# Designing a minibinder for a Mycoplasma struthionis surface protein

The target is a BspA family leucine-rich repeat surface protein from Mycoplasma struthionis.

Target sequence, possibly a single domain: MYQTGRNFAGMFLGSDFNKPIAKWNMTKAKNLSYMFGTVYHEMWSAFNQDISKWNVSNVENFAGMFSGTKFNQDISGWDVSSGKNFSYMFANGYFFNKNLNNWNVSNGKDFSNMFYETFGFDPQSTENWRVKPEANIDSMFSERQGNNYPNWYKKRGSN

Starting binder: MARRVKVKFKIEDAKTKKNVEKSEIIKAKSQRELKDKIDEYQDKYKEEYGGGDVRPVEIEDLDDQ

Predicted structure:
């Protein structure tokens, strides 16, 4: 465990890791990209531990953190305000269905594929988000949402 | 190894404007196979209910213990 570590990228990528880690000290973490994720061509990673109490306030890179996992713990209380890259964070995370409307994502630059094929996720759970006009939102949500896309997302796609 | 996944769909009936919920147990060996089958059920229900919106809303891995 890295008390001074800032980079946890890929630490459990592609593994069956699913042991309790709620008490890990994450206050210095900057990069959690693909920490629990998996490659797209396999079944889901089993990770679904309660990490709701992690201090992620200094994390800048969440890319793919839960991609392809069974993760569905309530992280709505996370302070993600330092986050810049959210691309793929929940991509193919079929089970994730928590409401994230309280997240401050105003520093986010890349949201591409963040909820792509996150079939259990309700895009209205981001209705309150303030996403920069210049941020990448390509393929951010699952297809076939009809009128269920957030209003801010629909306005960007109309032009 | 194929897994059994329960998928609940929320279906807007285009005639009544009321939501209908249907659950399916889908066997799939990979995420891509599961996505393809979910797409097939979305197409099936969209046709059956007059073209209204159909989306998955709950996913459960029945072989997960």
């Amino acid at each position: 465990m890295y008390q001074t570590g800032r980079n946890f990228a890929g630490m459990f990528l592609g593994s069956d890791f699913n042991k309790p880690i709620a008490k890990w000290n994450m206050t210095k973490a900057k990069n959690l990209s693909y920490m629990f994720g998996t490659v797209y061509h396999e079944m889901w990673s089993a990770f679904n531990q309660d990490i709701s109490k992690w201090n992620v306030s200094n994390v800048e890179n969440f890319a793919g953190m839960f991609s392809g996992t069974k993760f569905n713990q309530d992280i709505s209380g996370w302070d993600v305000s330092s986050g810049k890259n959210f691309s793929y964070m929940f991509a193919n995370g079929y089970f994730f269905n928590k409401n994230l409307n309280n997240w401050n994502v105003s520093n986010g630059k890349d949201f591409s594929n963040m909820f792509y094929e996150t079939f259990g996720f309700d895009p209205q759970s981001t209705e309150n988000w303030r996403v920069k006009p210049e941020a990448n939102i390509d393929s951010m949500f699952s297809e076939r949402q009809g009128n269920n896309y957030p209003n801010w997302y629909k306005k960007r796609g109309s032009n | 190894m194929a897994r059994r996944v329960k998928v609940k769909f929320k279906i807007e009936d285009a005639k009544t404007k009321k939501n209908v919920e249907k659950s399916e147990i889908i066997k799939a060996k990979s995420q891509r196979e599961l996505k393809d089958k979910i797409d097939e059920y979305q197409d099936k229900y969209k046709e059956e209910y007059g073209g209204g919106d159909v989306r998955p809303v709950e996913i459960e891995d029945l072989d997960d213990q």

All structures and binding effects described here are computed predictions, not measurements.

## Helix 1 and strand 3

Q: Is the D39->W variant predicted to bind better than the template, meaning the best design so far?

A: Yes, it is the better binder in the model. On the binder's helix 1, D39 makes a backbone hydrogen bond with target R144. Tryptophan keeps that bond and also packs against target E143 and R144, probably because its broad ring suits their long side chains. Elsewhere, binder I59 gains contact with target G120, while binder V5 loses target W44. This variant becomes the template.

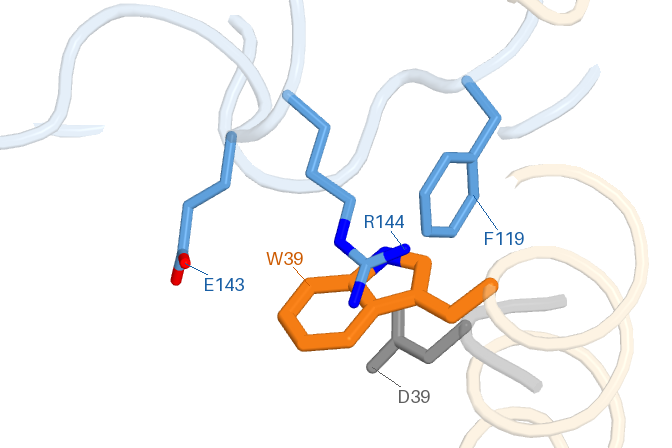
D39->W beside target F119, E143 and R144, with the old side chain gray, the new one orange and target residues blue. The close-ups each come from a single predicted structure, whose polar contacts are dashed; the text goes by what most predictions agree on, which may be fewer bonds.

Q: Which word fits the predicted binding of R55->K: stronger or weaker?

A: Weaker. Binder R55, on strand 3, rests against target N148. The lysine variant has no reliable modelled pose, so its contacts cannot be read. Since both residues are positive, arginine's reach or flat end may matter more than charge alone. R55 stays.

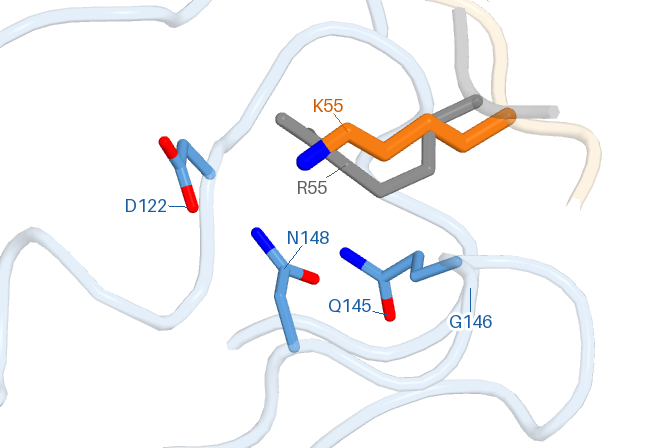
R55->K with target D122, Q145, G146 and N148.

## Along helix 1

Q: What does I38->E do to the predicted affinity?

A: It lowers it. Binder I38 packs against target F119. Glutamate exchanges that contact for a hydrogen bond to target Y94, while binder Q31 loses its backbone hydrogen bond with Y94 and binder K35 stops packing on target E117. A charged group seems a poor substitute for a well-fitted hydrophobic one beside these rings. I38 stays.

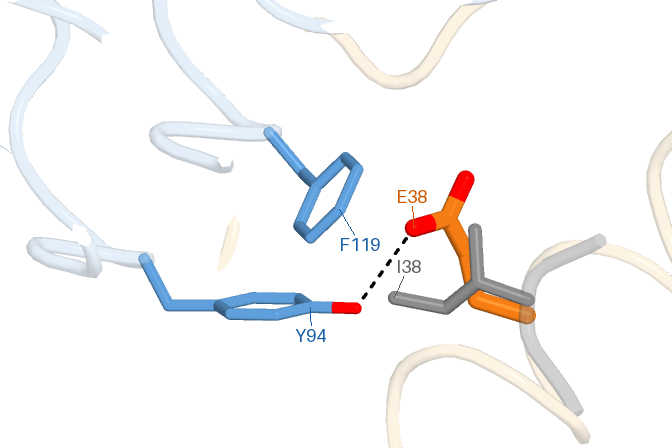
I38->E with target Y94 and F119.

Q: If we introduce I38->V, should we expect an improvement?

A: No, expect a decline. Valine still touches target F119, and the binder even gains contacts: V5 with target W44, and Q31 with target M43 and the backbone of E42. The contacts therefore do not explain the result, though the shorter side chain may fill the space less well. The template keeps isoleucine.

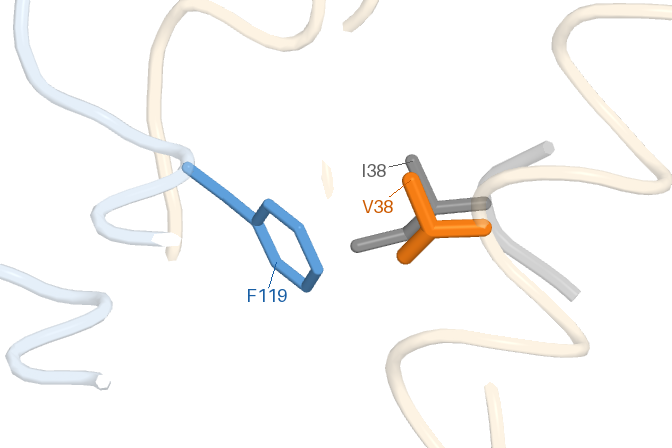
I38->V with target F119.

Q: How does D43->W alter the modelled interaction?

A: It greatly diminishes it. Binder D43 forms a salt bridge with target R144, which neutral, bulky tryptophan cannot do. No dependable pose emerges, so lost charge and added bulk cannot be told apart here. The substitution is dropped.

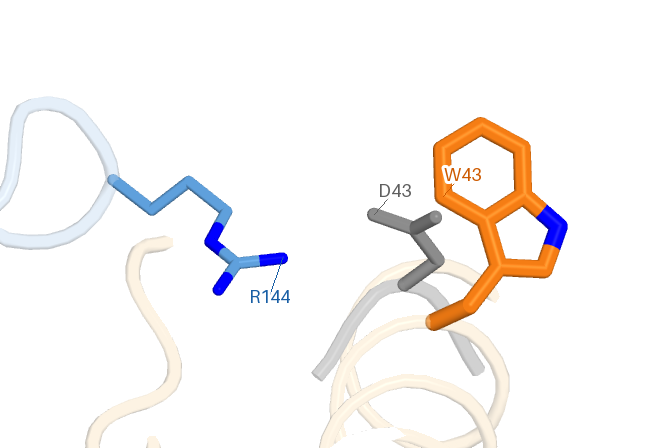
D43->W with target R144.

Q: Is the binder with D43->S predicted to be weaker or stronger?

A: Much weaker, again without a trustworthy pose. Serine is small and polar, so bulk cannot account for both results. The shared loss is the negative charge facing target R144, which points to the salt bridge as the likely cause. D43 stays.

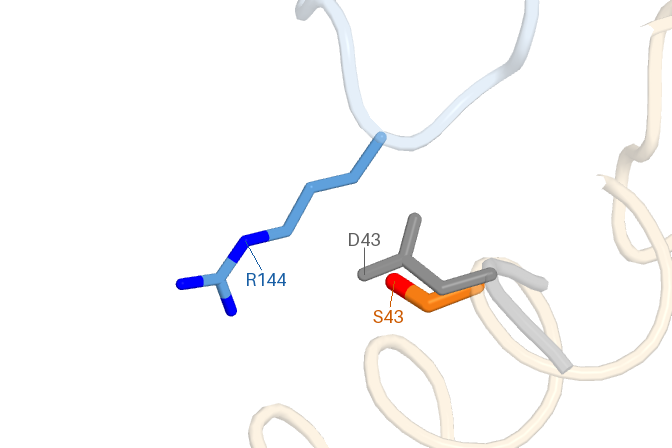
D43->S with target R144.

Q: Does K35->E give a better predicted binder than the template?

A: No, a far poorer one. Binder K35 lies against target E117 and F119 and forms a salt bridge with E117. The variant's pose is too uncertain to interpret, but reversing the charge would plausibly turn that attraction into repulsion. K35 is retained.

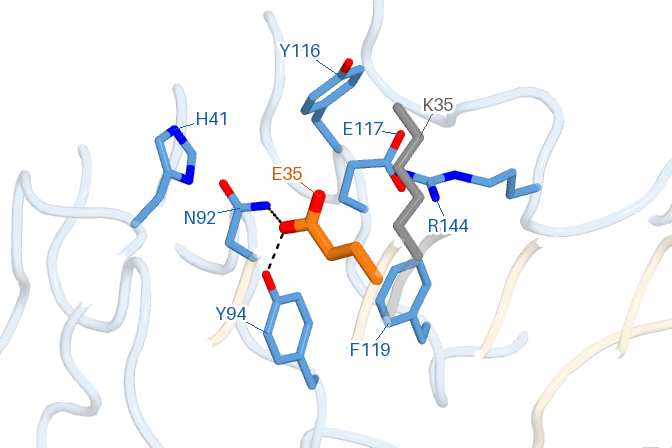
K35->E with target H41, N92, Y94, Y116, E117, F119 and R144.

Q: Stronger or weaker: which describes the computed binding of W39->F?

A: Neither; it is about equal. Phenylalanine keeps the packing and backbone hydrogen bond with target R144, and touches target F119 in place of E143. Binder Q42 and D53 gain contacts with target R144 and G146 respectively, while binder I38 loses F119. Either aromatic ring appears to serve beside R144. The template keeps W39.

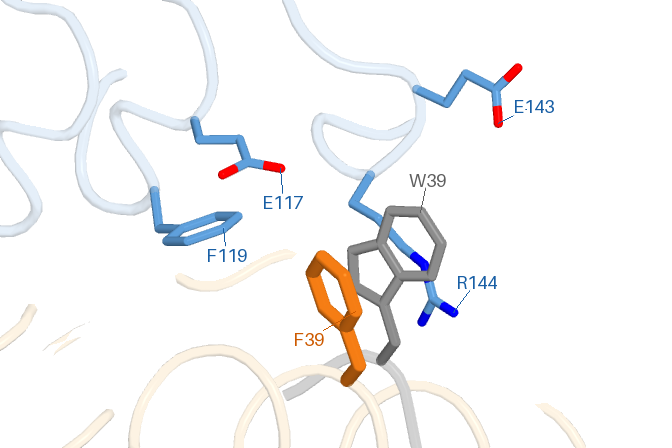
W39->F with target E117, F119, E143 and R144.

## Around target M43, W44 and Y94

Q: What happens to the predicted affinity with I59->Y?

A: It falls. Binder I59, on strand 3, sits against target Y94, F95, F119 and G120. Tyrosine touches the same residues, so the contacts offer no explanation. This largely aromatic patch may fit a compact hydrophobic side chain better than a long ring with a polar tip. I59 stays.

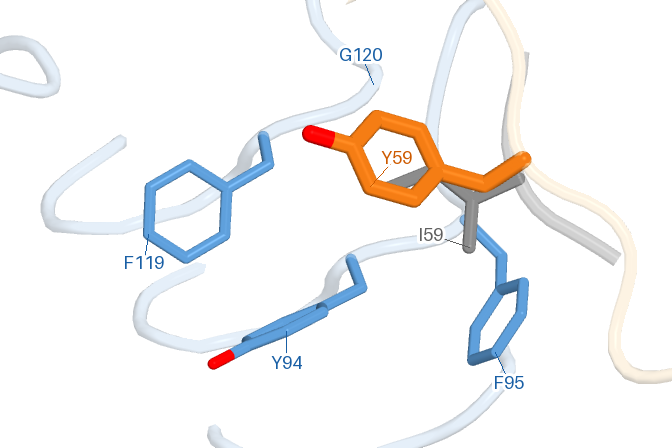
I59->Y with target Y94, F95, F119 and G120.

Q: Should we expect L34->F to improve the binder?

A: Yes, an improvement is expected. Binder L34, on helix 1, packs against target W44 and Y94. Phenylalanine keeps both and reaches target M43 as well. Binder V5, I38 and Q42 also pick up packing with target W44, Y94 and R144 respectively. The larger ring probably fills this hydrophobic patch more fully. F34 joins W39 in the template.

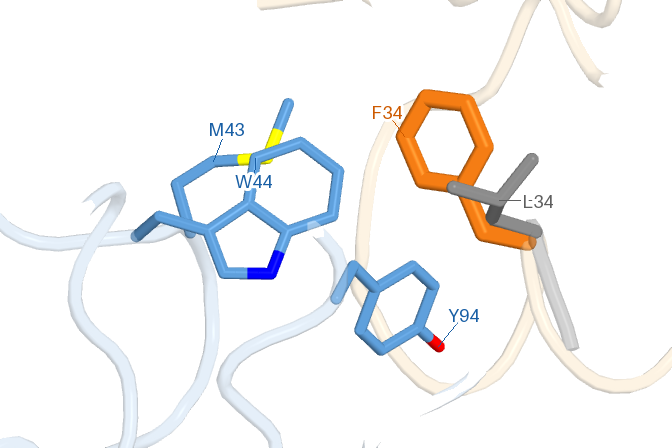
L34->F with target M43, W44 and Y94.

Q: How does R3->K change the predicted interaction?

A: It enhances it. Binder R3, on strand 1, packs on target M43 but brings its positive charge close to target K70. Lysine lies against both M43 and W44 and, though also positive, no longer makes that close approach. Better packing and less repulsion may both help.

Nearby, binder A28 gains target M43. Binder Q31 now packs on target M43 and N92 instead of W44, and gives up backbone hydrogen bonds with target E42 and Y94. K3 is carried forward with F34 and W39.

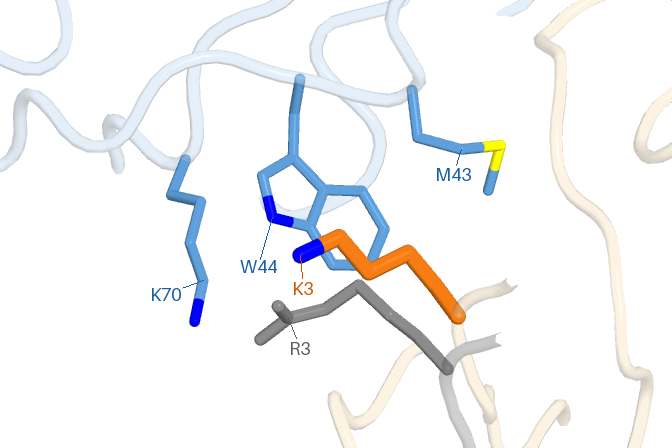
R3->K with target M43, W44 and K70.

## The binder's loops and strands

Q: Weaker or stronger in the model: the binder with D53->A?

A: Far weaker. Binder D53, in a loop, packs on target G146 and hydrogen-bonds to the backbone of target N147. Alanine cannot make that bond and only grazes G146. The binder shifts, bringing its V7 and F34 onto target F95 and its K35 onto target Y94, while its K3 and Q31 lose contacts with target M43. This suggests that the aspartate helps hold the whole binder in position. D53 stays.

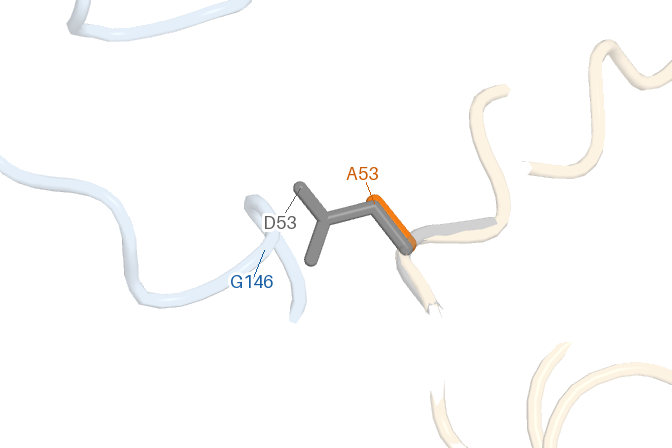
D53->A with target G146, the old binder laid onto the new pose.

Q: Is the K3->S version expected to bind better than the template?

A: No, it is expected to bind far worse. Serine loses target W44 and hardly reaches target M43. Binder A28 and F34 also lose target M43 and F119 respectively, while binder Q31 returns to target W44 and Y94, and binder V5 gains target F95. Serine removes any repulsion from target K70, yet that is not enough, so lysine's long hydrocarbon stretch probably supplies useful packing. K3 stays.

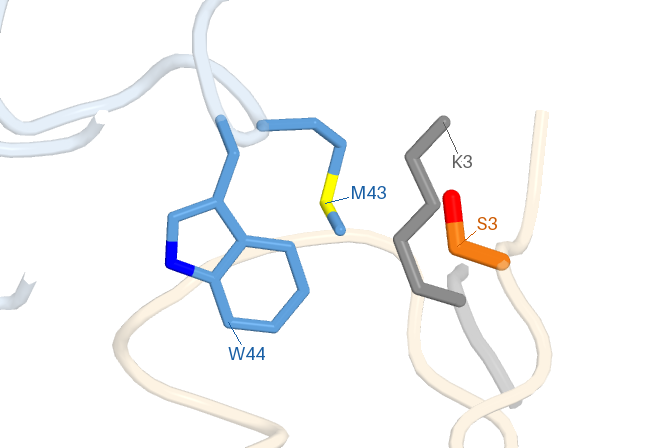
K3->S with target M43 and W44.

Q: Which word suits the predicted binding of I59->Q: stronger or weaker?

A: Weaker. Binder I59 packs against target Y94, F95 and F119, whereas glutamine keeps only F95 and adds target K70. The binder moves: its V7 and F34 meet target F95, but its V5 leaves target W44, and its A28 and Q31 lose contacts with target M43. As with tyrosine, a longer side chain with a polar end seems less suited to these rings. The template keeps I59.

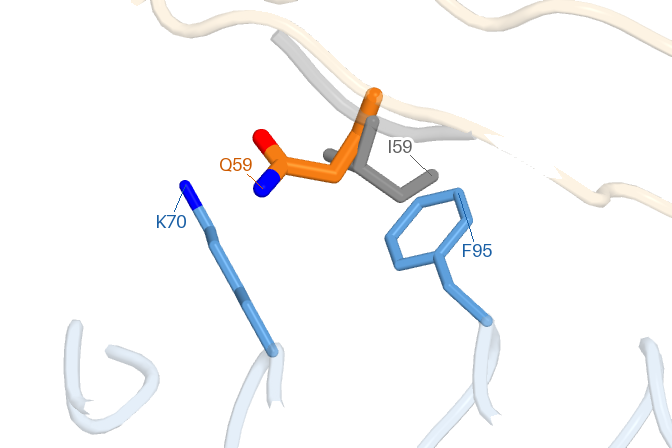
I59->Q with target K70 and F95, the old binder laid onto the new pose.

## In and beside helix 1

Q: What does S30->D do to the computed affinity?

A: Nothing meaningful; it holds steady. Binder S30, in the loop before helix 1, only brushes target M43. Aspartate comes near target H41, E42 and M43 but engages none firmly, which may be why the added charge matters so little. S30 stays.

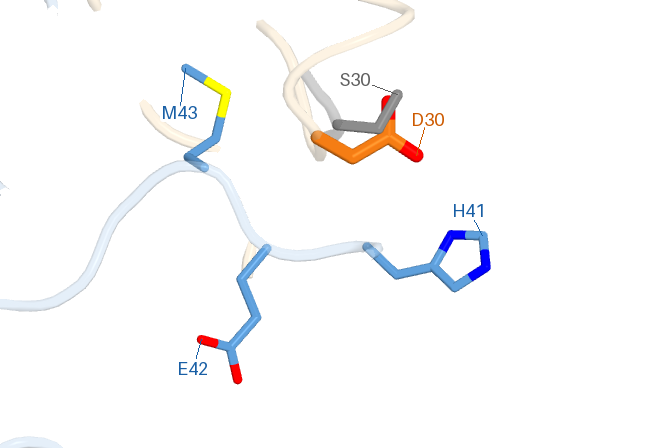
S30->D with target H41, E42 and M43.

Q: If we introduce D43->T, should we expect better binding?

A: No, expect a large decline. Threonine loses the salt bridge with target R144 and makes no lasting contact of its own. Along the helix, binder W39 loses target E143, and the hydrogen bonds of binder Q31 and K35 move from target M43 and Y116 to Y94 and N92. Together with tryptophan and serine, this suggests that the position needs its negative charge. D43 is retained.

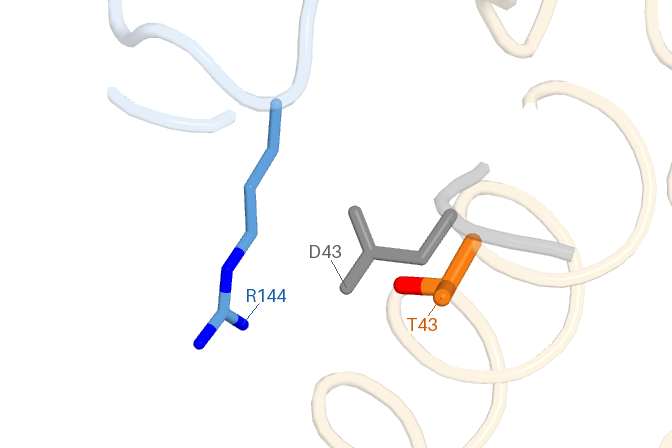
D43->T with target R144.

## The whole interface

The best design overall carries R3->K/L34->F/D39->W. It is predicted to bind far better than the starting binder, and its interface is modelled with confidence.

Final binder: MAKRVKVKFKIEDAKTKKNVEKSEIIKAKSQREFKDKIWEYQDKYKEEYGGGDVRPVEIEDLDDQ

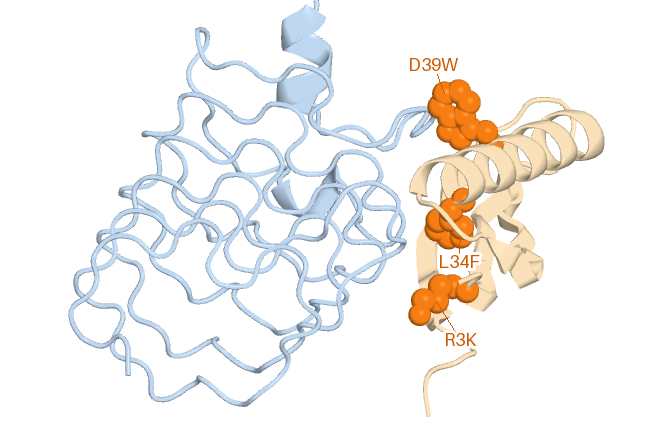
The final complex, with the target pale blue, the binder pale orange and the side chains that differ from the start as orange spheres.

Q: What does this target want from a binder?

A: The predictions favor close hydrophobic packing on the target's loop residues M43, W44, Y94, F95 and F119. On the binder, that means phenylalanine at 34, isoleucine at 38 and 59, and lysine at 3, long enough to lie across target M43 and W44. An aromatic ring at binder 39, either tryptophan or phenylalanine, suits target R144.

They also favor specific polar partners: binder K35 for target E117, binder D43 for target R144, binder D53 for the backbone of target N147, and binder R55 beside target N148. Binder D61 and D64 form modelled salt bridges with target K70, though neither was varied. Binder position 30 accepts serine or aspartate.

The largest predicted losses come from reversing the binder's charge at 35, removing it at 43, or cutting back to a small side chain at 3 or 53. The predictions also argue against polar-ended side chains at 38 and 59, and even against the conservative substitutions I38->V and R55->K.